Scientist: The target is the epsilon subunit of bacterial F1 ATP synthase: MNLQLITPESAIFKGEVSSVTLPGEMGQLTVLPGHTVLLAKLASGKAKFTAKEGEKVYTLGPGTLEVSNDKVTVLVASATAQ

The starting antibody Fv, numbered sequentially along each chain, is: VH: EVQLVQSGPELKKPGASVKVSCKASGYNFAIMILNWVRQAPGQGLEWMGWIVVLFGLPTYADDFKGRFVFSLDTSVSTAYLQISSLKAEDTAVYYCERETTPSNWGQGTLVTVSS VL: DIQVTQSPSSLSASVGDRVTITCITSTDSGKLLNWYQQKPGKVPKLLISGASNLQPGVPSRFSGSGSGTDFTLTISSLQPEDVATYYCLQDGKNLNTFGQGTKVEIK

Predicted structure:
């Protein structure tokens, strides 16, 4: 499963991940490999994902999530590493 | 279902400008990420850059910083590639491509620059 | 400056042959490498994403492998309709880079 996390200033992360947990507008959501197509709005909050080099945690501003064919695209106003 | 329809072929003289359009349909344009790809006659594919529609901010590959400008008109779900100060070596097919899986390609726009 | 090198630049093989195309990236790509097929006179088509993920509708004779800097596209049994130029693309953090392409022909 491939994640790209993008802000207006740059691509913050692009890489293979085993899971992504995001602050959905209606509550926390987790994307695992094989997830169905999903479009959702994201609230400000914590994101967590497991990359090759380990677990990463970011504080996100609001934005959007698209999941399609094991590609997870996160477009957010801000992303700050913890 | 998702379609990217590009403007027709262009014949230009050196020093002129051209604007290639890429109209999207069948998906929410605002969340698209669009790539621009060049292919000179008989040559390989070159990635020119991308534009994240939501942010309206382009990223260009090094060889395409300067005379190449990506822009949007969200009211008509259309992306544009503008090339200024055209040179003979700009003769190519220019593609727009939606970054997703499966990917979706425009049909290409041939731009020919000759005196 | 990211470089992506394909080998071979061209090849000619018989129907039924196993064909292997390699792609070497100058920087560690993880598994962020795609393979495209472009048949003569056609637009490119995505075959494989993420090094090994076969796209819907792509024949199972196509496979991809590798990680890091070394990647391989394999056609297990070459068919006449596989005559095309094949491109790898490194899907980098801020920039993408195509390999120069590999032209595949039938003897």
């Amino acid at each position: 499963m491939n994640l790209q996390l993008i802000t207006p200033e740059s691509a913050i992360f692009k890489g293979e991940v085993s899971s992504v947990t995001l602050p959905g507008e209606m509550g926390q959501l987790t994307v695992l490999p094989g997830h169905t197509v999903l479009l959702a709005k994201l609230a400000s909050g914590k994101a967590k994902f497991t990359a090759k080099e380990g677990e990463k945690v970011y504080t996100l501003g609001p934005g959007t999530l698209e999941v399609s064919n094991d590609k997870v695209t996160v477009l957010v106003a801000s992303a700050t590493a913890q | 279902e998702v379609q990217l329809v590009q403007s027709g072929p262009e014949l230009k003289k050196p020093g002129a400008s051209v604007k290639v359009s890429c109209k999207a349909s069948g998906y929410n344009f605002a969340i698209m990420i669009l790539n621009w790809v060049r292919q000179a006659p008989g040559q390989g594919l070159e990635w020119m850059g991308w534009i994240v529609v939501l942010f309206g901010l382009p990223t260009y590959a090094d060889d395409f910083k300067g005379r190449f400008v990506f822009s949007l008109d969200t009211s008509v779900s259309t992306a544009y590639l503008q090339i200024s100060s055209l040179k003979a070596e700009d003769t190519a097919v220019y593609y727009c491509e939606r970054e997703t899986t499966p990917s979706n390609w425009g049909q290409g726009t041939l731009v020919t620059v000759s005196s | 400056d990211i470089q992506v090198t394909q080998s071979p630049s061209s090849l000619s093989a018989s129907v039924g042959d196993r064909v292997t195309i390699t792609c070497i990236t100058s920087t560690d790509s993880g598994k962020l490498l795609n393979w495209y097929q472009q048949k003569p006179g056609k637009v490119p088509k995505l075959l494989i994403s993420g090094a090994s993920n076969l796209q819907p509708g792509v024949p199972s004779r196509f496979s991809g492998s590798g990680s890091g800097t070394d990647f391989t596209l394999t056609i297990s049994s070459l068919q006449p309709e596989d005559v095309a130029t094949y491109y790898c693309l490194q899907d980098g953090k801020n920039l993408n880079t195509f390999g120069q392409g590999t032209k595949v022909e039938i003897k």

Colleague: All structures and outcomes here are model predictions, untested by experiment.

Scientist: Is T to F at position H:101 better, worse or the same for binding?

Colleague: About the same, as predicted, so the start remains the reference. In CDR-H3, H:T101 makes a backbone hydrogen bond to target S68 and touches N69. Phenylalanine instead rests against V37 and S68, perhaps an even trade.

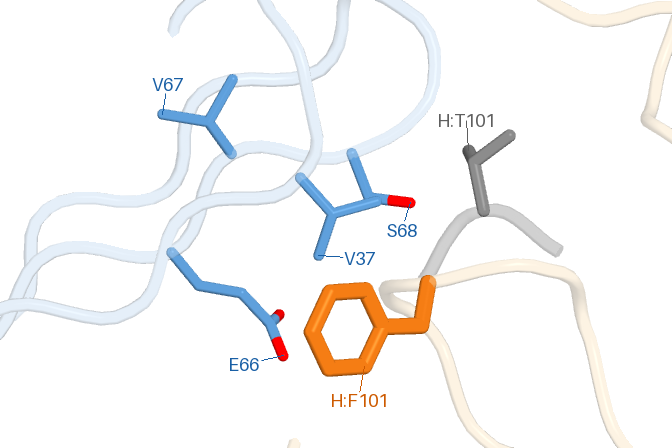
T to F at H:101 near target V37 and S68, with the old side chain gray, the new orange and the target blue. Each close-up shows one of several predicted models, with close polar atoms joined by dashes; the description keeps to bonds found in a majority of the models.

Scientist: Do F to L at H:55 and D to F at L:91 improve binding?

Colleague: No, predicted binding is far worse. H:F55, in CDR-H2, covers target I6, T7, P8, L75 and V76, while L:D91, in CDR-L3, forms a salt bridge with K14. The mutant has no reliable pose, and either change could be responsible.

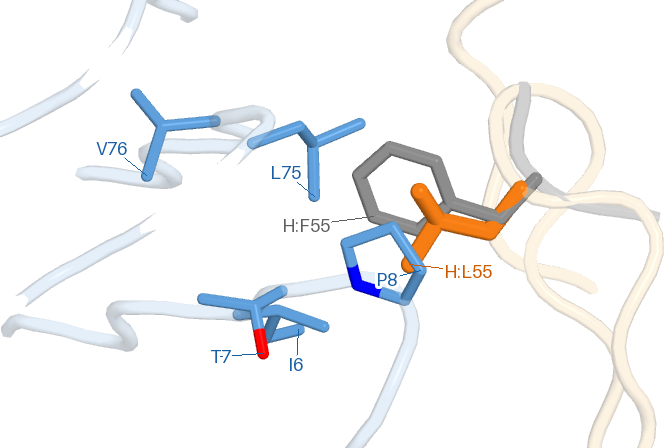
F to L at H:55, overlaid on the reference pose by target I6, P8 and L75.

Scientist: Does T in place of F at H:55 weaken or strengthen the association?

Colleague: It greatly weakens the predicted association, leaving the pose uncertain. Threonine is probably too small and polar to cover that largely hydrophobic patch.

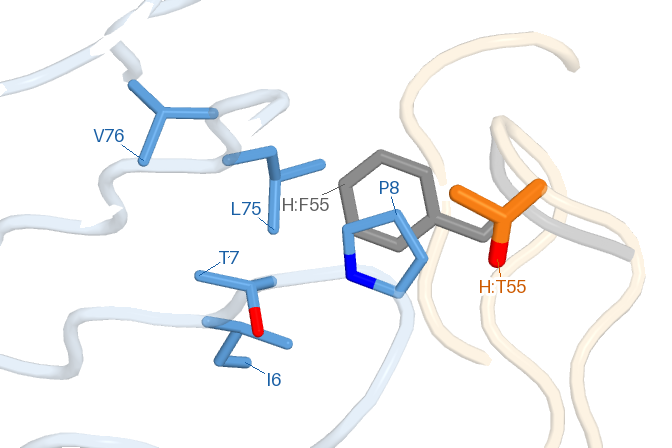
F to T at H:55, overlaid on the reference pose by target I6, P8 and L75.

Scientist: How does F to E at H:55 compare?

Colleague: Far worse in the model, again without a dependable pose. Burying a carboxylate against target I6, L75 and V76 would likely cost hydration with little in return.

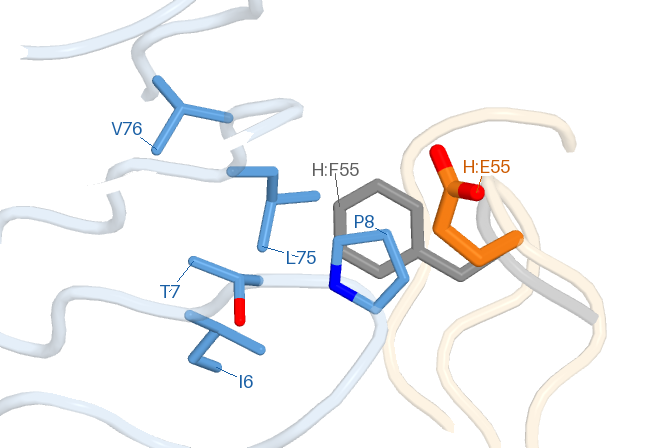
F to E at H:55, overlaid on the reference pose by target I6, L75 and V76.

Scientist: Does E to D at H:99 help?

Colleague: Yes, predicted binding goes up, and this mutant becomes the reference. The CDR-H3 glutamate forms a salt bridge with target K71. Aspartate keeps it and adds a hydrogen bond to Q4, so the shorter side chain seems to place the same charge better.

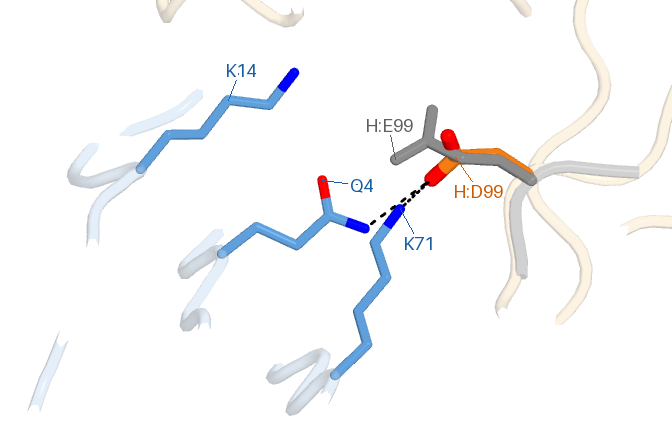
E to D at H:99, with target Q4, K14 and K71.

Scientist: Do P to N at H:102 and G to R at L:92 strengthen or weaken the association?

Colleague: They are predicted to weaken it sharply. H:P102 only grazes target N69, and the backbone of L:G92 hydrogen-bonds to K14. Arginine might crowd or repel that lysine, but with no trustworthy pose the cause is unresolved.

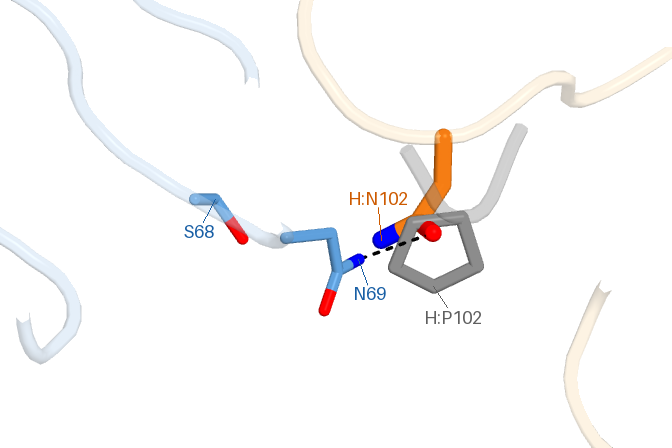
P to N at H:102, with target S68 and N69.

Scientist: Is F to S at H:55 with G to Q at L:50 better or worse?

Colleague: Far worse, by prediction, and the pose is uncertain. L:G50, in CDR-L2, only brushes target N2. Losing the H:55 ring could be enough, judging by the single changes there, so we learn little about glutamine.

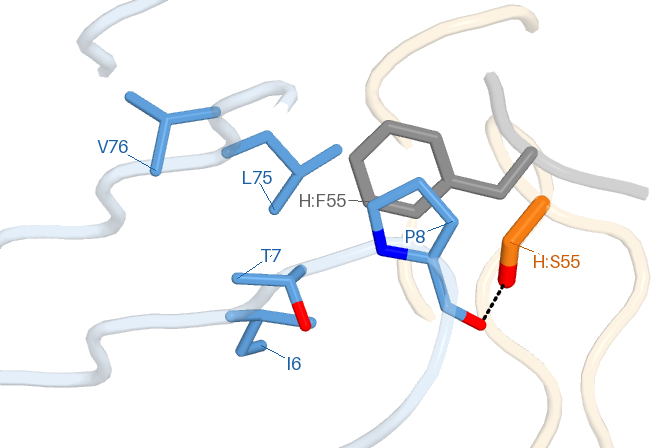
F to S at H:55, with target I6, P8 and L75.

Scientist: Do L to M at H:54 and T to D at H:101 raise binding?

Colleague: No, predicted binding stays about the same, and neither is kept. Methionine retains leucine's contact with target L75 and also reaches T64. H:D101 gives up threonine's backbone hydrogen bonds to S68 and N69, while L:D91 gains a salt bridge with K71. These may cancel out.

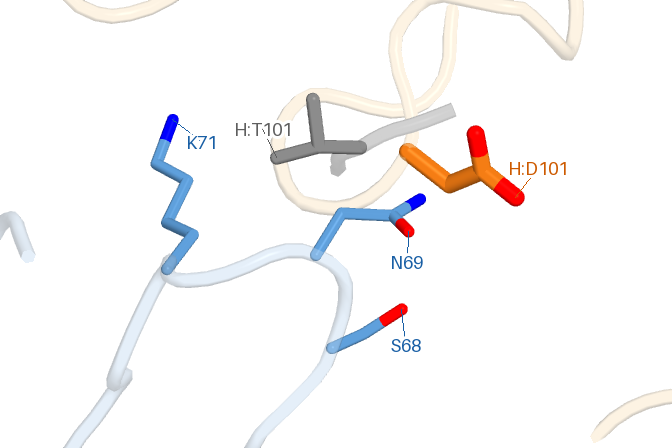
T to D at H:101, with target S68, N69 and K71.

Scientist: What do D to S at H:99 and P to K at H:102 do to the association?

Colleague: They weaken it greatly in the model. Serine loses the Q4 hydrogen bond and K71 salt bridge on the target, leaving a backbone bond to K71. H:K102 finds no stable partner, and H:W50 leaves I6. New contacts from H:T100 and H:T101 to E66 apparently cannot compensate, though the two changes' effects are inseparable.

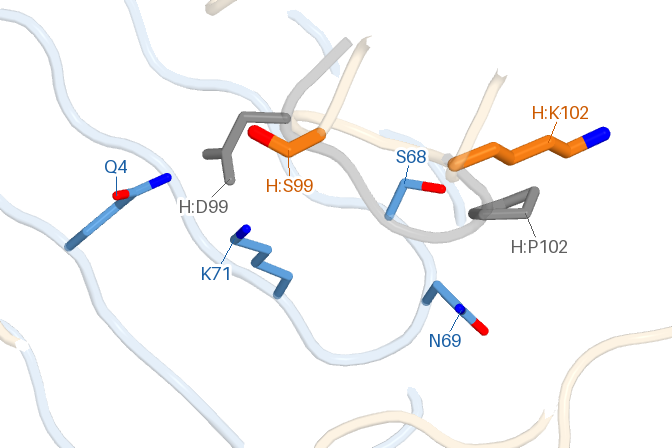
D to S at H:99 and P to K at H:102, with target Q4, N69 and K71.

Scientist: Where do V to A at H:52 and L to S at H:54 leave binding?

Colleague: Far worse, as computed. Both original CDR-H2 residues lean on target L75; alanine loses touch and serine hardly reaches it. Together they probably leave the hydrophobic patch poorly covered.

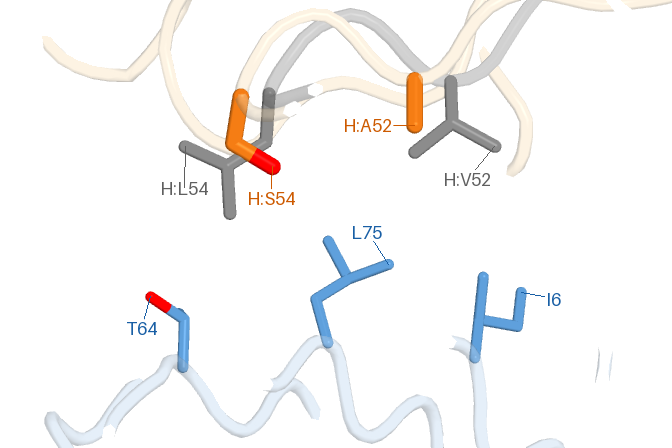
V to A at H:52 and L to S at H:54, with target I6, T64 and L75.

Scientist: Does R to E at H:98 improve binding?

Colleague: No, it is predicted to bind worse. The CDR-H3 arginine's salt bridge with target E66 disappears, as does the backbone bond from H:T101 to S68. Glutamate makes no lasting contact, plausibly because like charges repel.

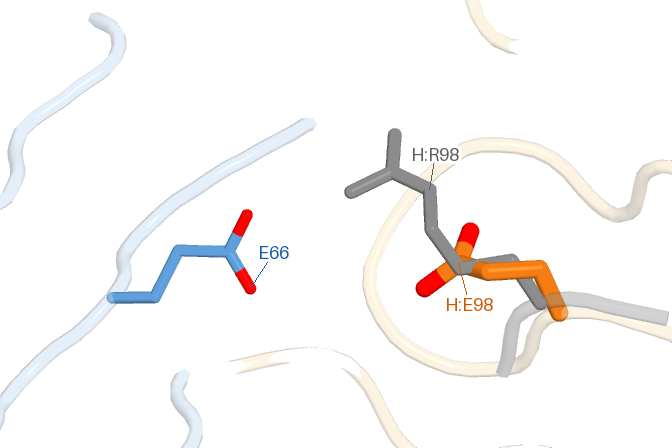
R to E at H:98, with target E66.

Scientist: Do F to I at H:55 and D to E at H:99 weaken or strengthen the association?

Colleague: They weaken it severely in the prediction, with no reliable pose. H:E99 merely restores the starting residue, which bridged to target K71, so isoleucine is the likelier cause. Hydrophobicity alone seems unable to replace the broad, flat ring.

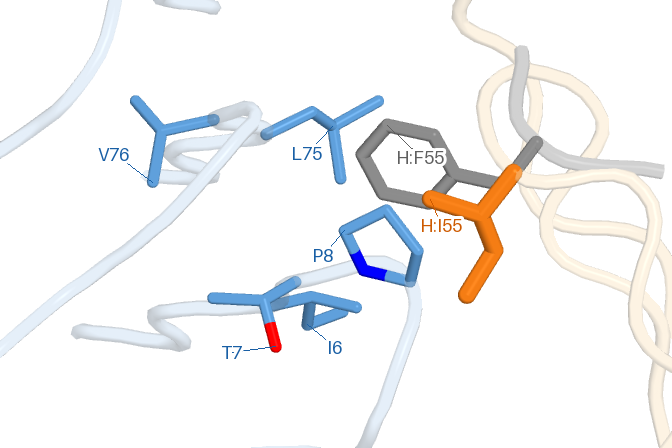
F to I at H:55, overlaid on the reference pose by target I6, P8 and L75.

Scientist: Is G to D at H:56 with N to Y at L:53 better, worse or the same?

Colleague: Better, by prediction, and both enter the reference. Neither original residue holds a contact with the target, nor does H:D56. L:Y53, in CDR-L2, now lies against the target's N69 and D70 loop. That added surface could explain the gain, but an indirect contribution from H:D56 remains possible.

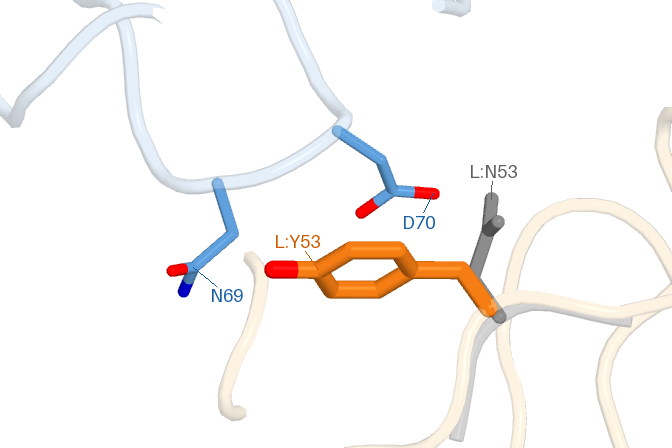
N to Y at L:53, with target N69 and D70.

Scientist: Does P to R at H:102 help binding?

Colleague: No, predicted binding drops. Both residues only skim target S68 and N69, but neighboring H:T101 loses its hydrogen bonds to S68, even as L:Q55 gains one to N69. Proline may hold CDR-H3 in shape, which would fit the other mutants that replace it.

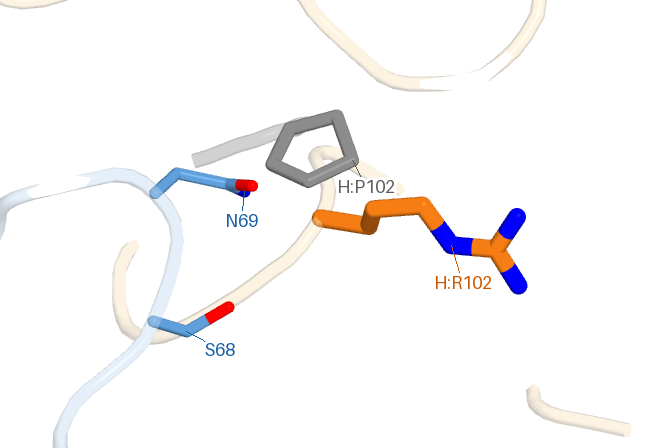
P to R at H:102, with target S68 and N69.

Scientist: Does D to Y at L:91 strengthen or weaken the association?

Colleague: It greatly weakens the modelled association. Tyrosine trades the salt bridge with target K14 for packing against N2 and K71. Hydrogen bonds also vanish from H:D99 to Q4, H:T101 to N69 and L:G92 to K14. The bulky ring seems to disrupt a shared polar network.

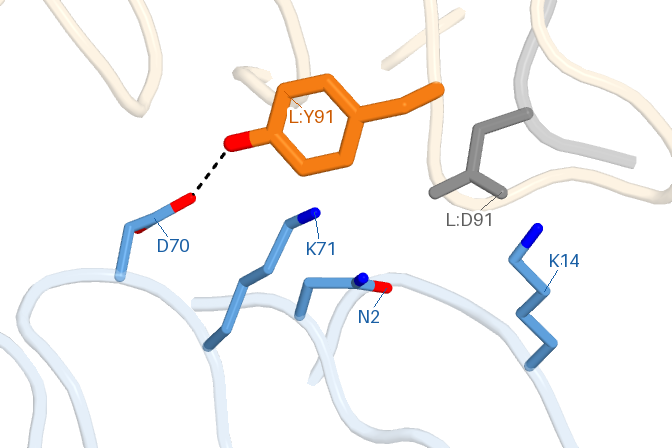
D to Y at L:91, with target N2, K14 and K71.

Scientist: How does D to F at H:99 compare?

Colleague: Far worse in the predictions. Phenylalanine touches target K71 but can neither pair with its charge nor hydrogen-bond to Q4. H:T101 also loses bonds to S68 and N69. Packing appears a poor substitute for a carboxylate here.

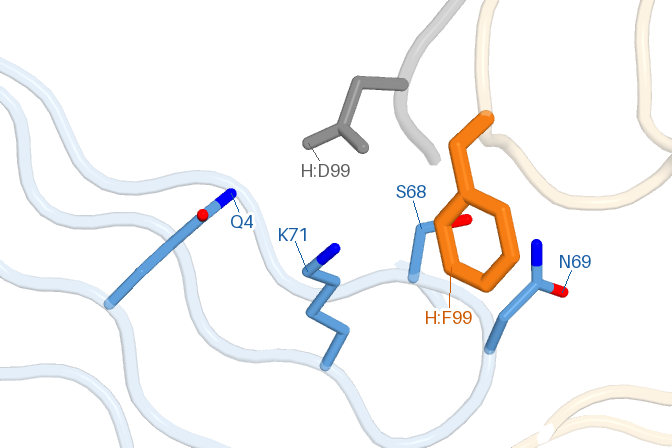
D to F at H:99, with target Q4, S68, N69 and K71.

Scientist: Do T to Y at H:101 and Y to K at L:53 improve binding?

Colleague: Yes, predicted binding rises, and both are kept. H:Y101 retains its backbone bonds to target S68 and N69. It gives up threonine's bond to D70 and a second one to S68, but hydrogen-bonds to N2 and lies against N69 and K71. L:K53 preserves the loop packing and adds a salt bridge with D70. Smaller contacts shift elsewhere too. Tyrosine's hydroxyl and lysine's charge both look useful, but neither change is isolated.

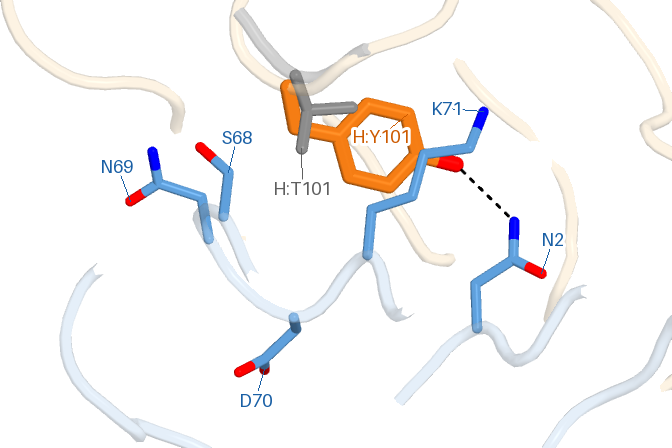
T to Y at H:101, with target N2, S68, N69, D70 and K71.

Scientist: Which design is best overall?

Colleague: That last mutant, predicted to bind far better than the start, with a confidently modelled interface. It carries H:D56, H:D99, H:Y101 and L:K53: VH: EVQLVQSGPELKKPGASVKVSCKASGYNFAIMILNWVRQAPGQGLEWMGWIVVLFDLPTYADDFKGRFVFSLDTSVSTAYLQISSLKAEDTAVYYCERDTYPSNWGQGTLVTVSS VL: DIQVTQSPSSLSASVGDRVTITCITSTDSGKLLNWYQQKPGKVPKLLISGASKLQPGVPSRFSGSGSGTDFTLTISSLQPEDVATYYCLQDGKNLNTFGQGTKVEIK

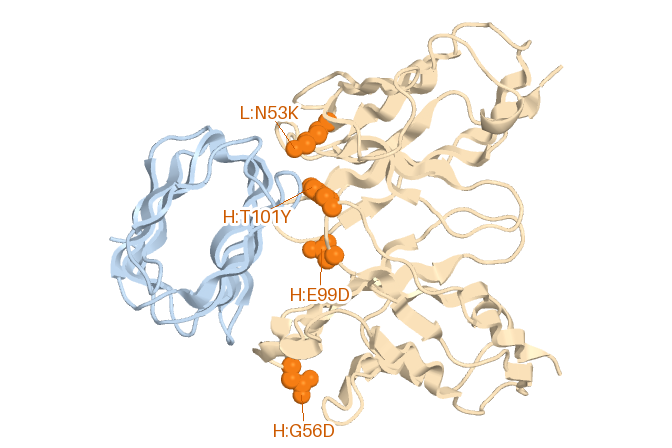
The final complex, with the target pale blue, the binder pale orange and side chains that differ from the start as orange spheres.

Scientist: So what does this target want from a binder?

Colleague: The predictions favor hydrophobic cover over target I6, P8, L75 and V76, with phenylalanine at H:55 supported by nonpolar side chains at H:52 and H:54. They also favor matched charges: H:R98 for E66, H:D99 for K71 and L:D91 for K14. At H:99, the shorter aspartate does better than glutamate and also bonds to Q4. Along the target's S68 to D70 stretch there is more freedom, and the favored pair is H:Y101 with L:K53.

They argue against replacing the H:55 ring with smaller or charged residues, shrinking H:52 and H:54 together, reversing the charge at H:98, putting aromatics at H:99 or L:91, and giving up the proline at H:102.